Designing a minibinder against ribosomal protein eS7A

A protein surface rich in lysine and arginine poses a chemical problem. Its long, flexible side chains are comfortable in water, and a binder has to repay every polar group that it takes out of the solvent. The target here was such a protein, the eukaryotic small ribosomal subunit protein eS7A, and the binder was a chain of 63 residues.

Target sequence: MSAPQAKILSQAPTELELQVAQAFVELENSSPELKAELRPLQFKSIREIDVAGGKKALAIFVPVPSLAGFHKVQTKLTRELEKKFQDRHVIFLAERRILPKPSRTSRQVQKRPRSRTLTAVHDKILEDLVFPTEIVGKRVRYLVGGNKIQKVLLDSKDVQQIDYKLESFQAVYNKLTGKQIVFEIPSETH

Starting binder: QISLEIEVFTPYGYYYIYTENGQVTFYLYDRNGNLLSREVFDEEIYEEIEEEFEELIEEILEQ

In silico complex, binder last:
Amino acid sequence: MSAPQAKILSQAPTELELQVAQAFVELENSSPELKAELRPLQFKSIREIDVAGGKKALAIFVPVPSLAGFHKVQTKLTRELEKKFQDRHVIFLAERRILPKPSRTSRQVQKRPRSRTLTAVHDKILEDLVFPTEIVGKRVRYLVGGNKIQKVLLDSKDVQQIDYKLESFQAVYNKLTGKQIVFEIPSETH
Amino acid sequence: QISLEIEVFTPYGYYYIYTENGQVTFYLYDRNGNLLSREVFDEEIYEEIEEEFEELIEEILEQ
């Protein structure tokens, strides 16, 4: 019933985007429990990102207003997509705009909303990556020689759903932001 | 809400930034470990200046 292009917001979809859109249509039609939740969902674009060990990550970018709808089905949708694309880890990210920092010489520039700053968008990318796990803290160490080590501390609740993809998340975050991160699951005693 | 801990090792000294109870505390130490300054901000204010602070750190470490 639905054409694959009905699932894509791009005017010029890639072959990969069409293949994933076709998978959405097939799941919508073959899975009665997902049909109502998948029907209104559309994605913007897909980036394929290389990860260590021969794996690739499919980063599916969705509209911010649609993110909650994706969250409702994300676990099942991820499982089904990873079955169809077996050598890839599937990741959903909301596409957000970053406004540039005002020039130091500008005296009457309208203040940016915090949600549009580089730091805020990069933090939201981290939250999207680890869903349904939550971030409980960050530790950042700046070293002589310009090295920056950033540890992102995850809540242990639900972490088993995503812990097989942590390397993919690190690679995707680095590709999108240029920042190096390491995920850590803090134990209760250490 | 999220705990934050930042350590900056420079040739001239050491910065330590720590969040707790909605506040962000900056400690600055010299090379000998003596405390040079301590400043406290509300966490909300730190979020407003975070980008400027990170740029300053990167400038310091490039030297």

All structures and binding effects described here were computed, and none should be taken as an experimental result. Each candidate was built from the best design so far, called the baseline, and compared with it. The starting binder could not be placed on the target with confidence.

With E52Q, binding was expected to decrease relative to the baseline. The mutation replaced an acid in the binder's helix with a neutral amide. Neither design had a reliable placement, so no contact could explain the difference.

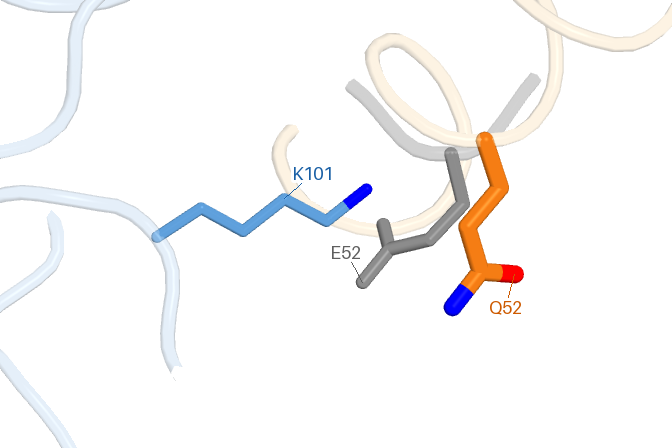
E52Q is shown near target Lys101, with the old side chain gray, the new one orange and target residues blue. The close-ups each come from a single predicted structure, whose polar contacts are dashed; a bond that most other predictions lack is treated as absent in the text.

The E5A/E55D variant was predicted to be a weaker binder than the baseline. It removed an acid from the binder's first strand and shortened another in the helix. The binding mode remained uncertain, leaving the cause open.

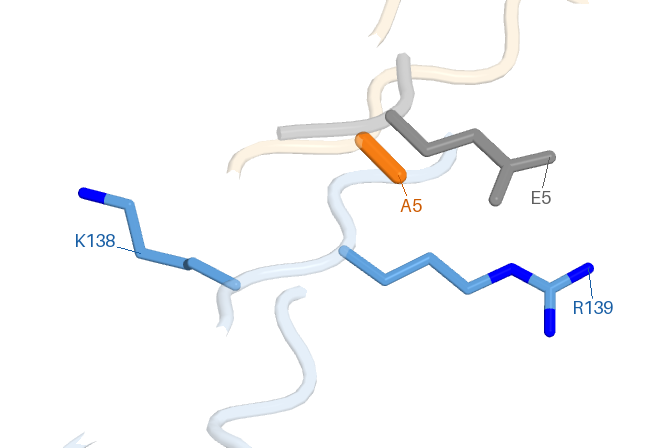
E5A is shown with target Lys138 and Arg139.

The predicted affinity of V8D/E50R/L61A trailed that of the baseline. This candidate put a charge in the first strand, reversed one in the helix and trimmed a leucine near the helix's end. Again there was no dependable interface to interpret.

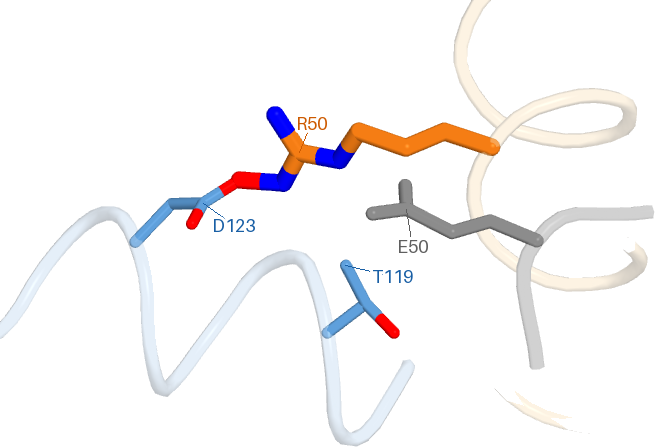
E50R is shown with target Thr119 and Asp123.

With E50R/E51D/L61M, modelled binding improved greatly, and a defined complex emerged. In the binder's helix, Arg50 lay against target Thr119 and formed a salt bridge with Asp123, despite the nearby positive charge of Lys138. Binder Asp51 paired with target Arg112, rested on Leu118, and hydrogen-bonded to Thr119 and to the backbone of both Leu118 and Thr119. Binder Met61 settled against target Tyr142 and Leu143.

Arginine plausibly suited Asp123 better than a glutamate would, but E50R had also been in the preceding candidate, so it did not guarantee a gain. All three mutations were carried into the new baseline.

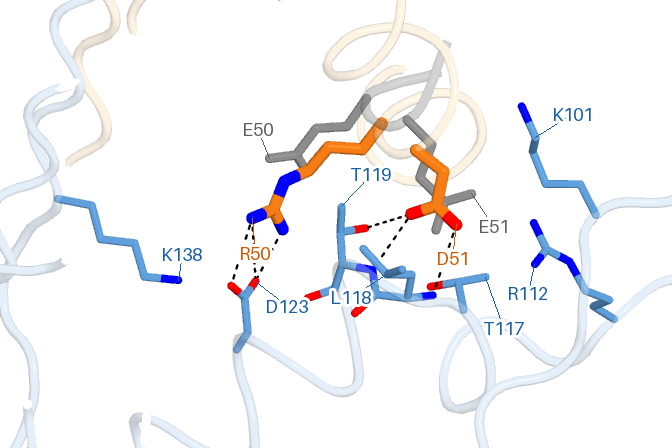
E51D and E50R are shown with target Lys101, Arg112, Leu118, Thr119, Asp123 and Lys138.

For R50H/E55D, binding was expected to fall far below the baseline, and the complex lost its definition. Binder Arg50 had paired with target Asp123, and binder Glu55 with target Lys101. Histidine is shorter than arginine and mostly neutral, while aspartate has less reach than glutamate, so either salt bridge may have failed.

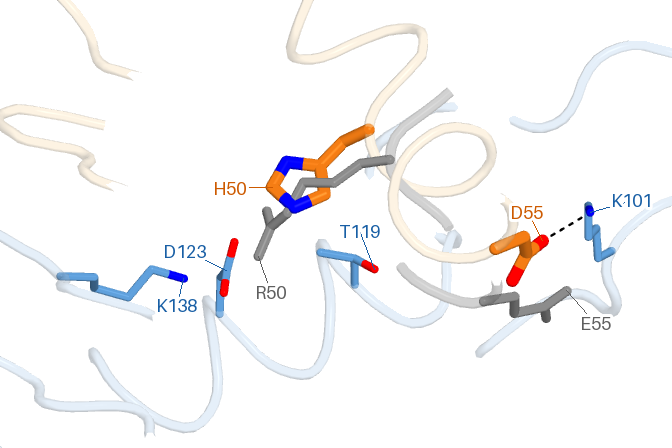
R50H and E55D are shown with target Lys101, Thr119, Asp123 and Lys138.

The I57K variant was predicted to be a much weaker binder, with no trustworthy placement. Ile57, in the binder's helix, had rested against target Tyr142. Because this mutation came alone, the loss could be assigned to it. The likely reason was that a charged lysine made a poor substitute for a compact hydrophobic group beside an aromatic ring.

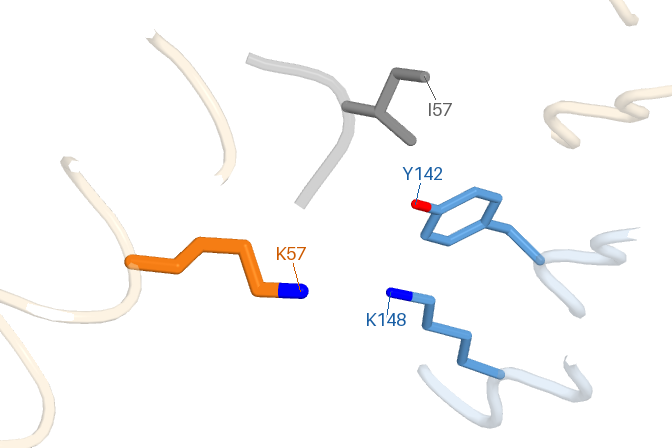
I57K is overlaid on the baseline's pose, with target Tyr142 and Lys148.

The computed affinity of E5D/E47Q/E58H fell far short of the baseline's, and its position became uncertain. Binder Glu5 had made backbone hydrogen bonds with target Lys138 and Val140 and a salt bridge with Arg139. Binder Glu47 had paired with target Arg114, although it also lay near the acidic Asp123, while Glu58 had only grazed target Tyr142 and Lys148. Shortening one acid and neutralizing another may have weakened the hold on those arginines.

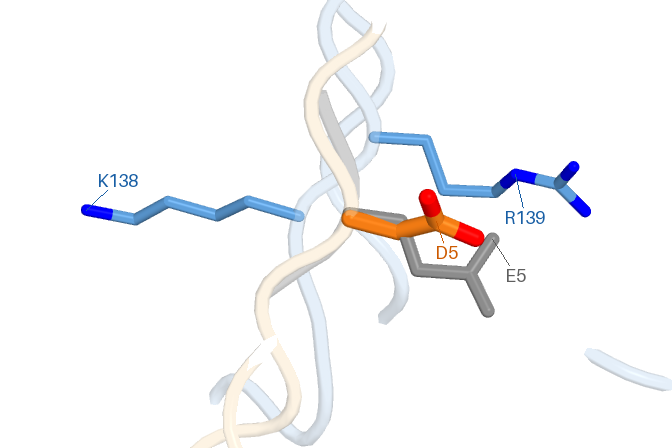
E5D is shown with target Lys138 and Arg139.

With S3N/D51G/E58F, predicted binding suffered badly, and no clear binding mode survived. Binder Ser3 had bonded to target Val136 and Lys138 through its backbone, which asparagine could in principle also do, and Glu58 had been peripheral. D51G was the most obvious suspect, since glycine removed the carboxylate that had engaged target Arg112 and Thr119 and also tends to destabilize helices.

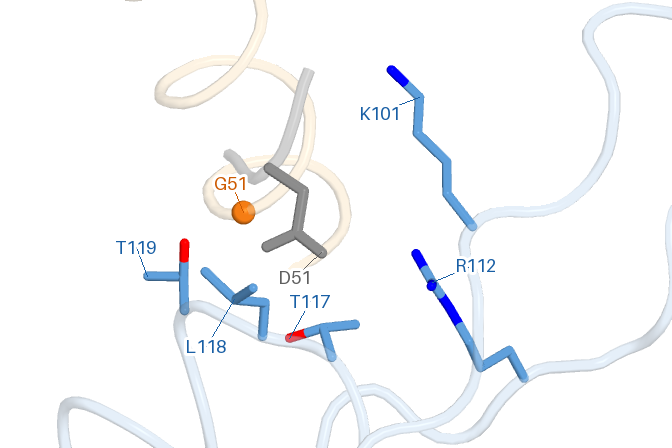
D51G is shown with target Lys101, Arg112, Thr117, Leu118 and Thr119.

Once E7A/F9Y/R50K/E55N was introduced, binding was expected to decrease sharply, and the binder could no longer be located reliably. Its Glu7 and Phe9 had continued the backbone pairing along target Val140, Tyr142 and Val144. Glu7 had also formed a salt bridge with target Arg141, and Phe9 had lain against Arg141 and Leu143. The mutations removed the acids facing target Arg141 and Lys101, added a hydroxyl to the ring and altered the partner of Asp123. Their individual costs could not be separated.

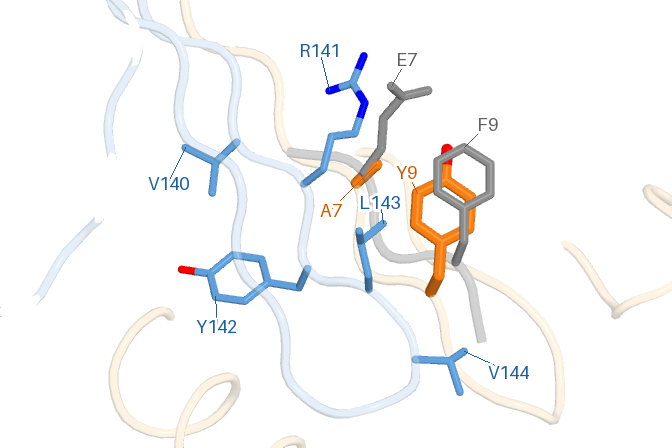
F9Y and E7A are shown with target Val140, Arg141, Tyr142, Leu143 and Val144.

The L4I/E43R variant was modelled as a stronger binder than the baseline. Like the leucine before it, binder Ile4 only brushed target Lys138, and position 43 in the helix had no lasting target contact as either residue. Nearby, binder Ile2 gained contact with target Val136. Isoleucine favors strand conformations, but the contacts offered little explanation for the gain. Both mutations entered the baseline.

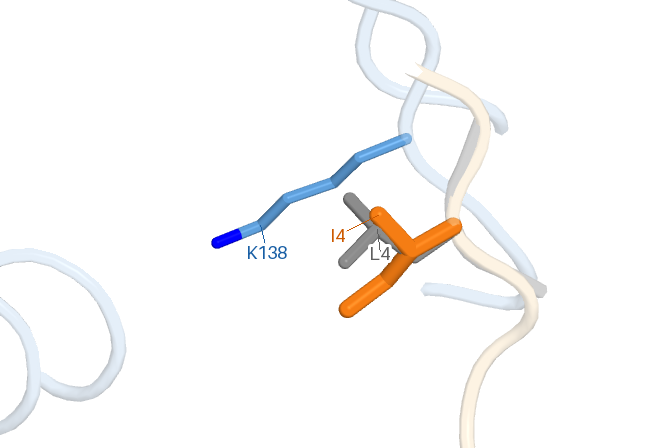
L4I is shown with target Lys138.

The predicted affinity of I2S/I6Y was lower than the baseline's. At binder position 2, serine kept the contacts with target Ile135 and Val136 but lost the one with Lys138. Tyr6 lay against target Val140 and Tyr142, as isoleucine had. Binder Glu5 and Met61 gained contacts, but Phe9 lost its backbone bond to target Val144 and Glu54 its salt bridge with Lys179. A smaller hydrophobic surface at position 2 and a bulkier group at 6 may both have worsened the fit.

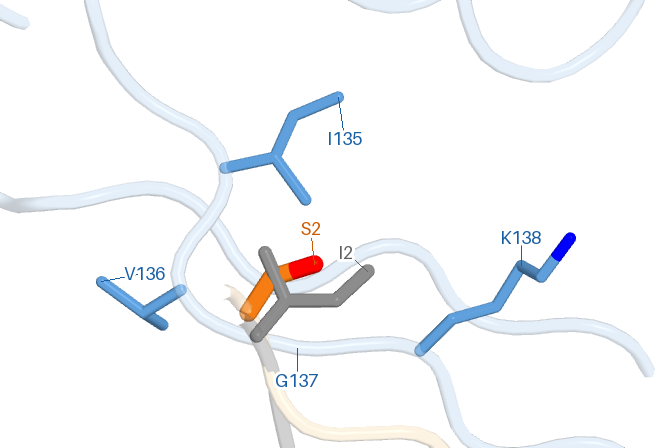
I2S is shown with target Ile135, Val136, Gly137 and Lys138.

With E7R/F9L/D51N, modelled binding deteriorated greatly, leaving no well-defined complex. E7R put a positive charge where the binder had paired with target Arg141, and F9L removed the ring that had covered Arg141 and Leu143. Asparagine at 51 could still offer hydrogen bonds, but no salt bridge to target Arg112. Any of these could have contributed.

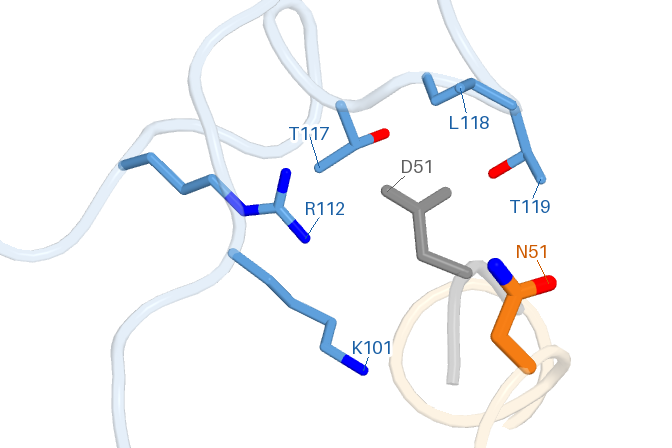
D51N is overlaid on the baseline's pose, with target Lys101, Arg112, Thr117, Leu118 and Thr119.

For I4W/F9V, binding was expected to drop far below the baseline. Binder Trp4 made fuller contact with target Lys138 than isoleucine had. Val9 kept the contact with target Leu143 and the backbone bond to Tyr142, but lost Arg141 and the bond to Val144. Binder Ile6 also left target Val140, although Glu5 and Met61 gained contacts. The pattern suggested that extra bulk at one end of the strand could not replace the phenyl ring at the other, and may itself have disturbed the pairing.

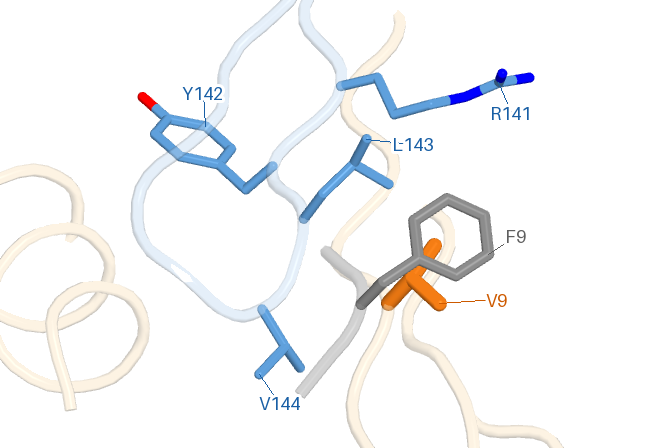
F9V is shown with target Arg141, Tyr142, Leu143 and Val144.

The S3P variant was predicted to bind more strongly than the baseline. In the loop leading into the binder's first strand, proline kept the backbone bond to target Lys138 but lost the one to Val136, as fits a residue with no amide hydrogen. Binder Ile2 shifted from target Val136 to Gly137, and Asp51 lost a contact with Thr117. Proline's rigidity may have held the loop in a suitable shape, outweighing the missing bond. S3P was carried forward.

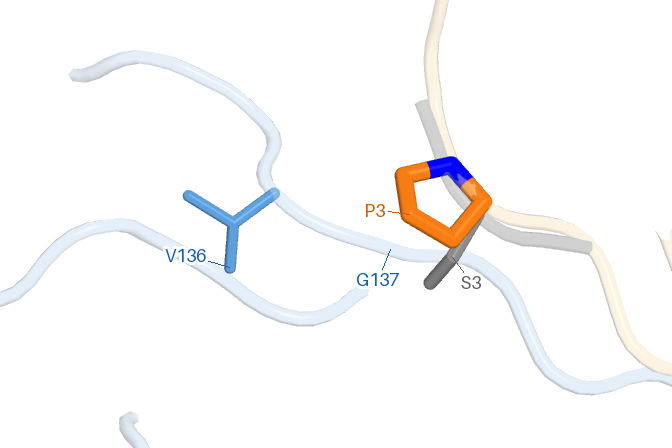
S3P is shown with target Val136 and Gly137.

The computed affinity of I4Y/T10I/E58L lagged far behind the baseline's. Binder Tyr4 and Leu58 pressed more closely on target Lys138 and Tyr142, respectively, than their predecessors had. However, Ile10 gave up threonine's light touch on target Val144, and Phe9 lost its backbone bond to that residue. These contacts explained the size of the drop poorly, although the aromatic at position 4 and the loss of an acid near target Lys148 were possible causes.

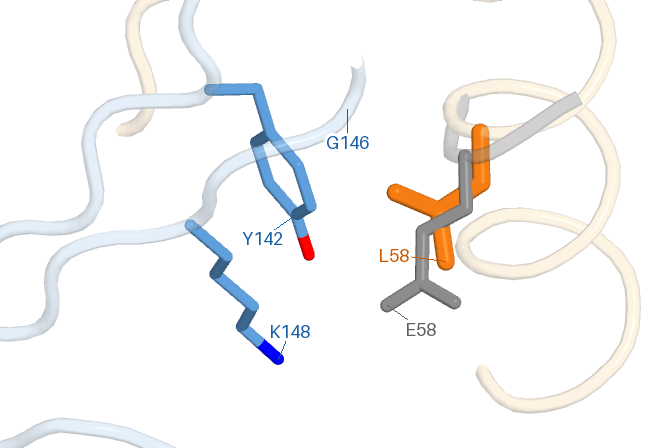
E58L is shown with target Tyr142, Gly146 and Lys148.

With E52K/E55K, predicted binding suffered severely. Binder Glu52 had lain against target Lys101, and Glu55 had formed a salt bridge with it. Lys52 kept only a marginal contact, and Lys55 had no persistent one. Along the binder's helix, Glu47 traded a hydrogen bond for packing at target Arg114, Asp51 left Leu118, and Glu54 lost Lys179. Repulsion from this basic patch was the natural inference.

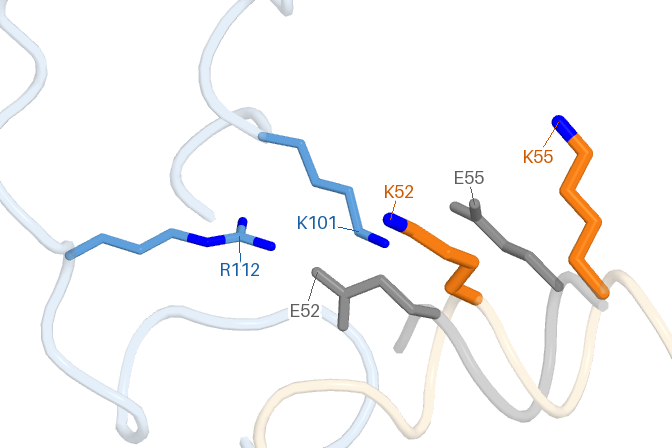
E52K and E55K are shown with target Lys101 and Arg112.

Once I4L/Y15L/D51E/E62R was introduced, binding was expected to increase relative to the baseline. Positions 4 and 51 thereby returned to their starting residues. Binder Leu4 now rested against target Lys138. Glu51 kept the salt bridge with target Arg112 and the contact with Leu118, and reached Lys101, but gave up aspartate's hydrogen bonds. Leu15, in the second strand, stayed clear of the target as tyrosine had, while Arg62 newly grazed target Gly146.

Binder Ile2 and Pro3 gained packing, whereas Phe9 lost its bond to target Val144 and Glu47 its polar links to Arg114. No single mutation could be credited, but the result suggested that charge mattered more at 51 than the particular hydrogen bonds. All four were kept.

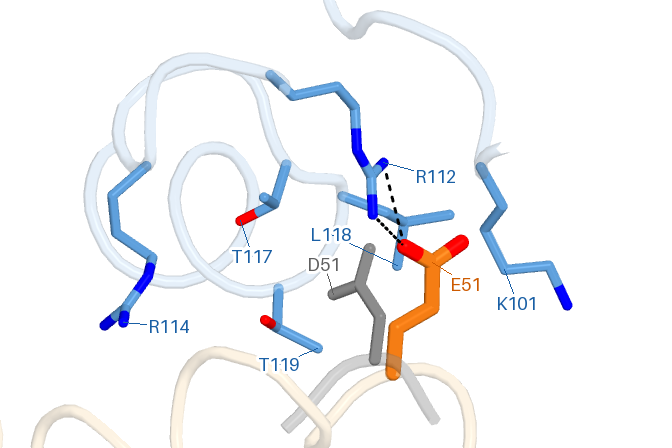
D51E is shown with target Lys101, Arg112, Arg114, Thr117, Leu118 and Thr119.

This candidate was the best overall, with a confidently modelled interface and predicted binding far stronger than at the start. Its net mutations were S3P/Y15L/E43R/E50R/L61M/E62R.

Final binder: QIPLEIEVFTPYGYLYIYTENGQVTFYLYDRNGNLLSREVFDREIYEEIREEFEELIEEIMRQ

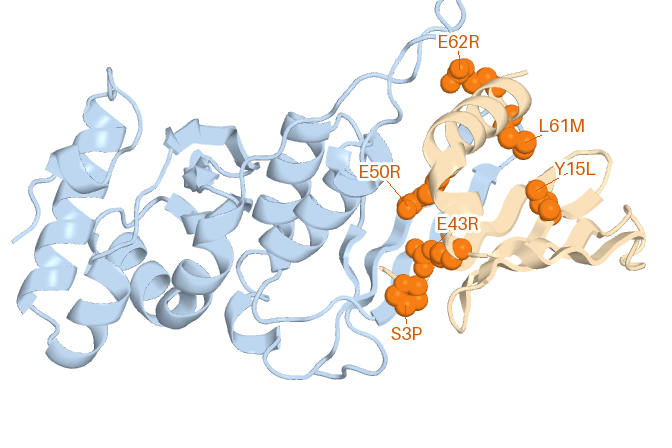
The whole final complex is shown with the target pale blue, the binder pale orange and side chains that differ from the start as orange spheres.

Taken together, the predictions favored a binder strand paired with the backbone of target Lys138, Val140 and Tyr142. On that strand they favored glutamates at 5 and 7, facing target Arg139 and Arg141, aliphatic residues at 4 and 6, and phenylalanine at 9 against Arg141 and Leu143. Isoleucine at 2 and proline at 3 suited its approach.

In the binder's helix, they favored acids at 44, 47, 48, 51, 52, 55 and 58, toward target Lys101, Lys111, Arg112, Arg114 and Lys148. Position 50 was the exception, where arginine met target Asp123. Hydrophobic Ile57 and Met61 covered target Tyr142.

The predictions disfavored lysine at binder positions 52, 55 and 57, large aromatics at 4, replacement of Phe9, and loss of the acid at 51. Only I57K and S3P were tested alone in a defined complex, so the other preferences remained inferences from contacts and grouped mutations.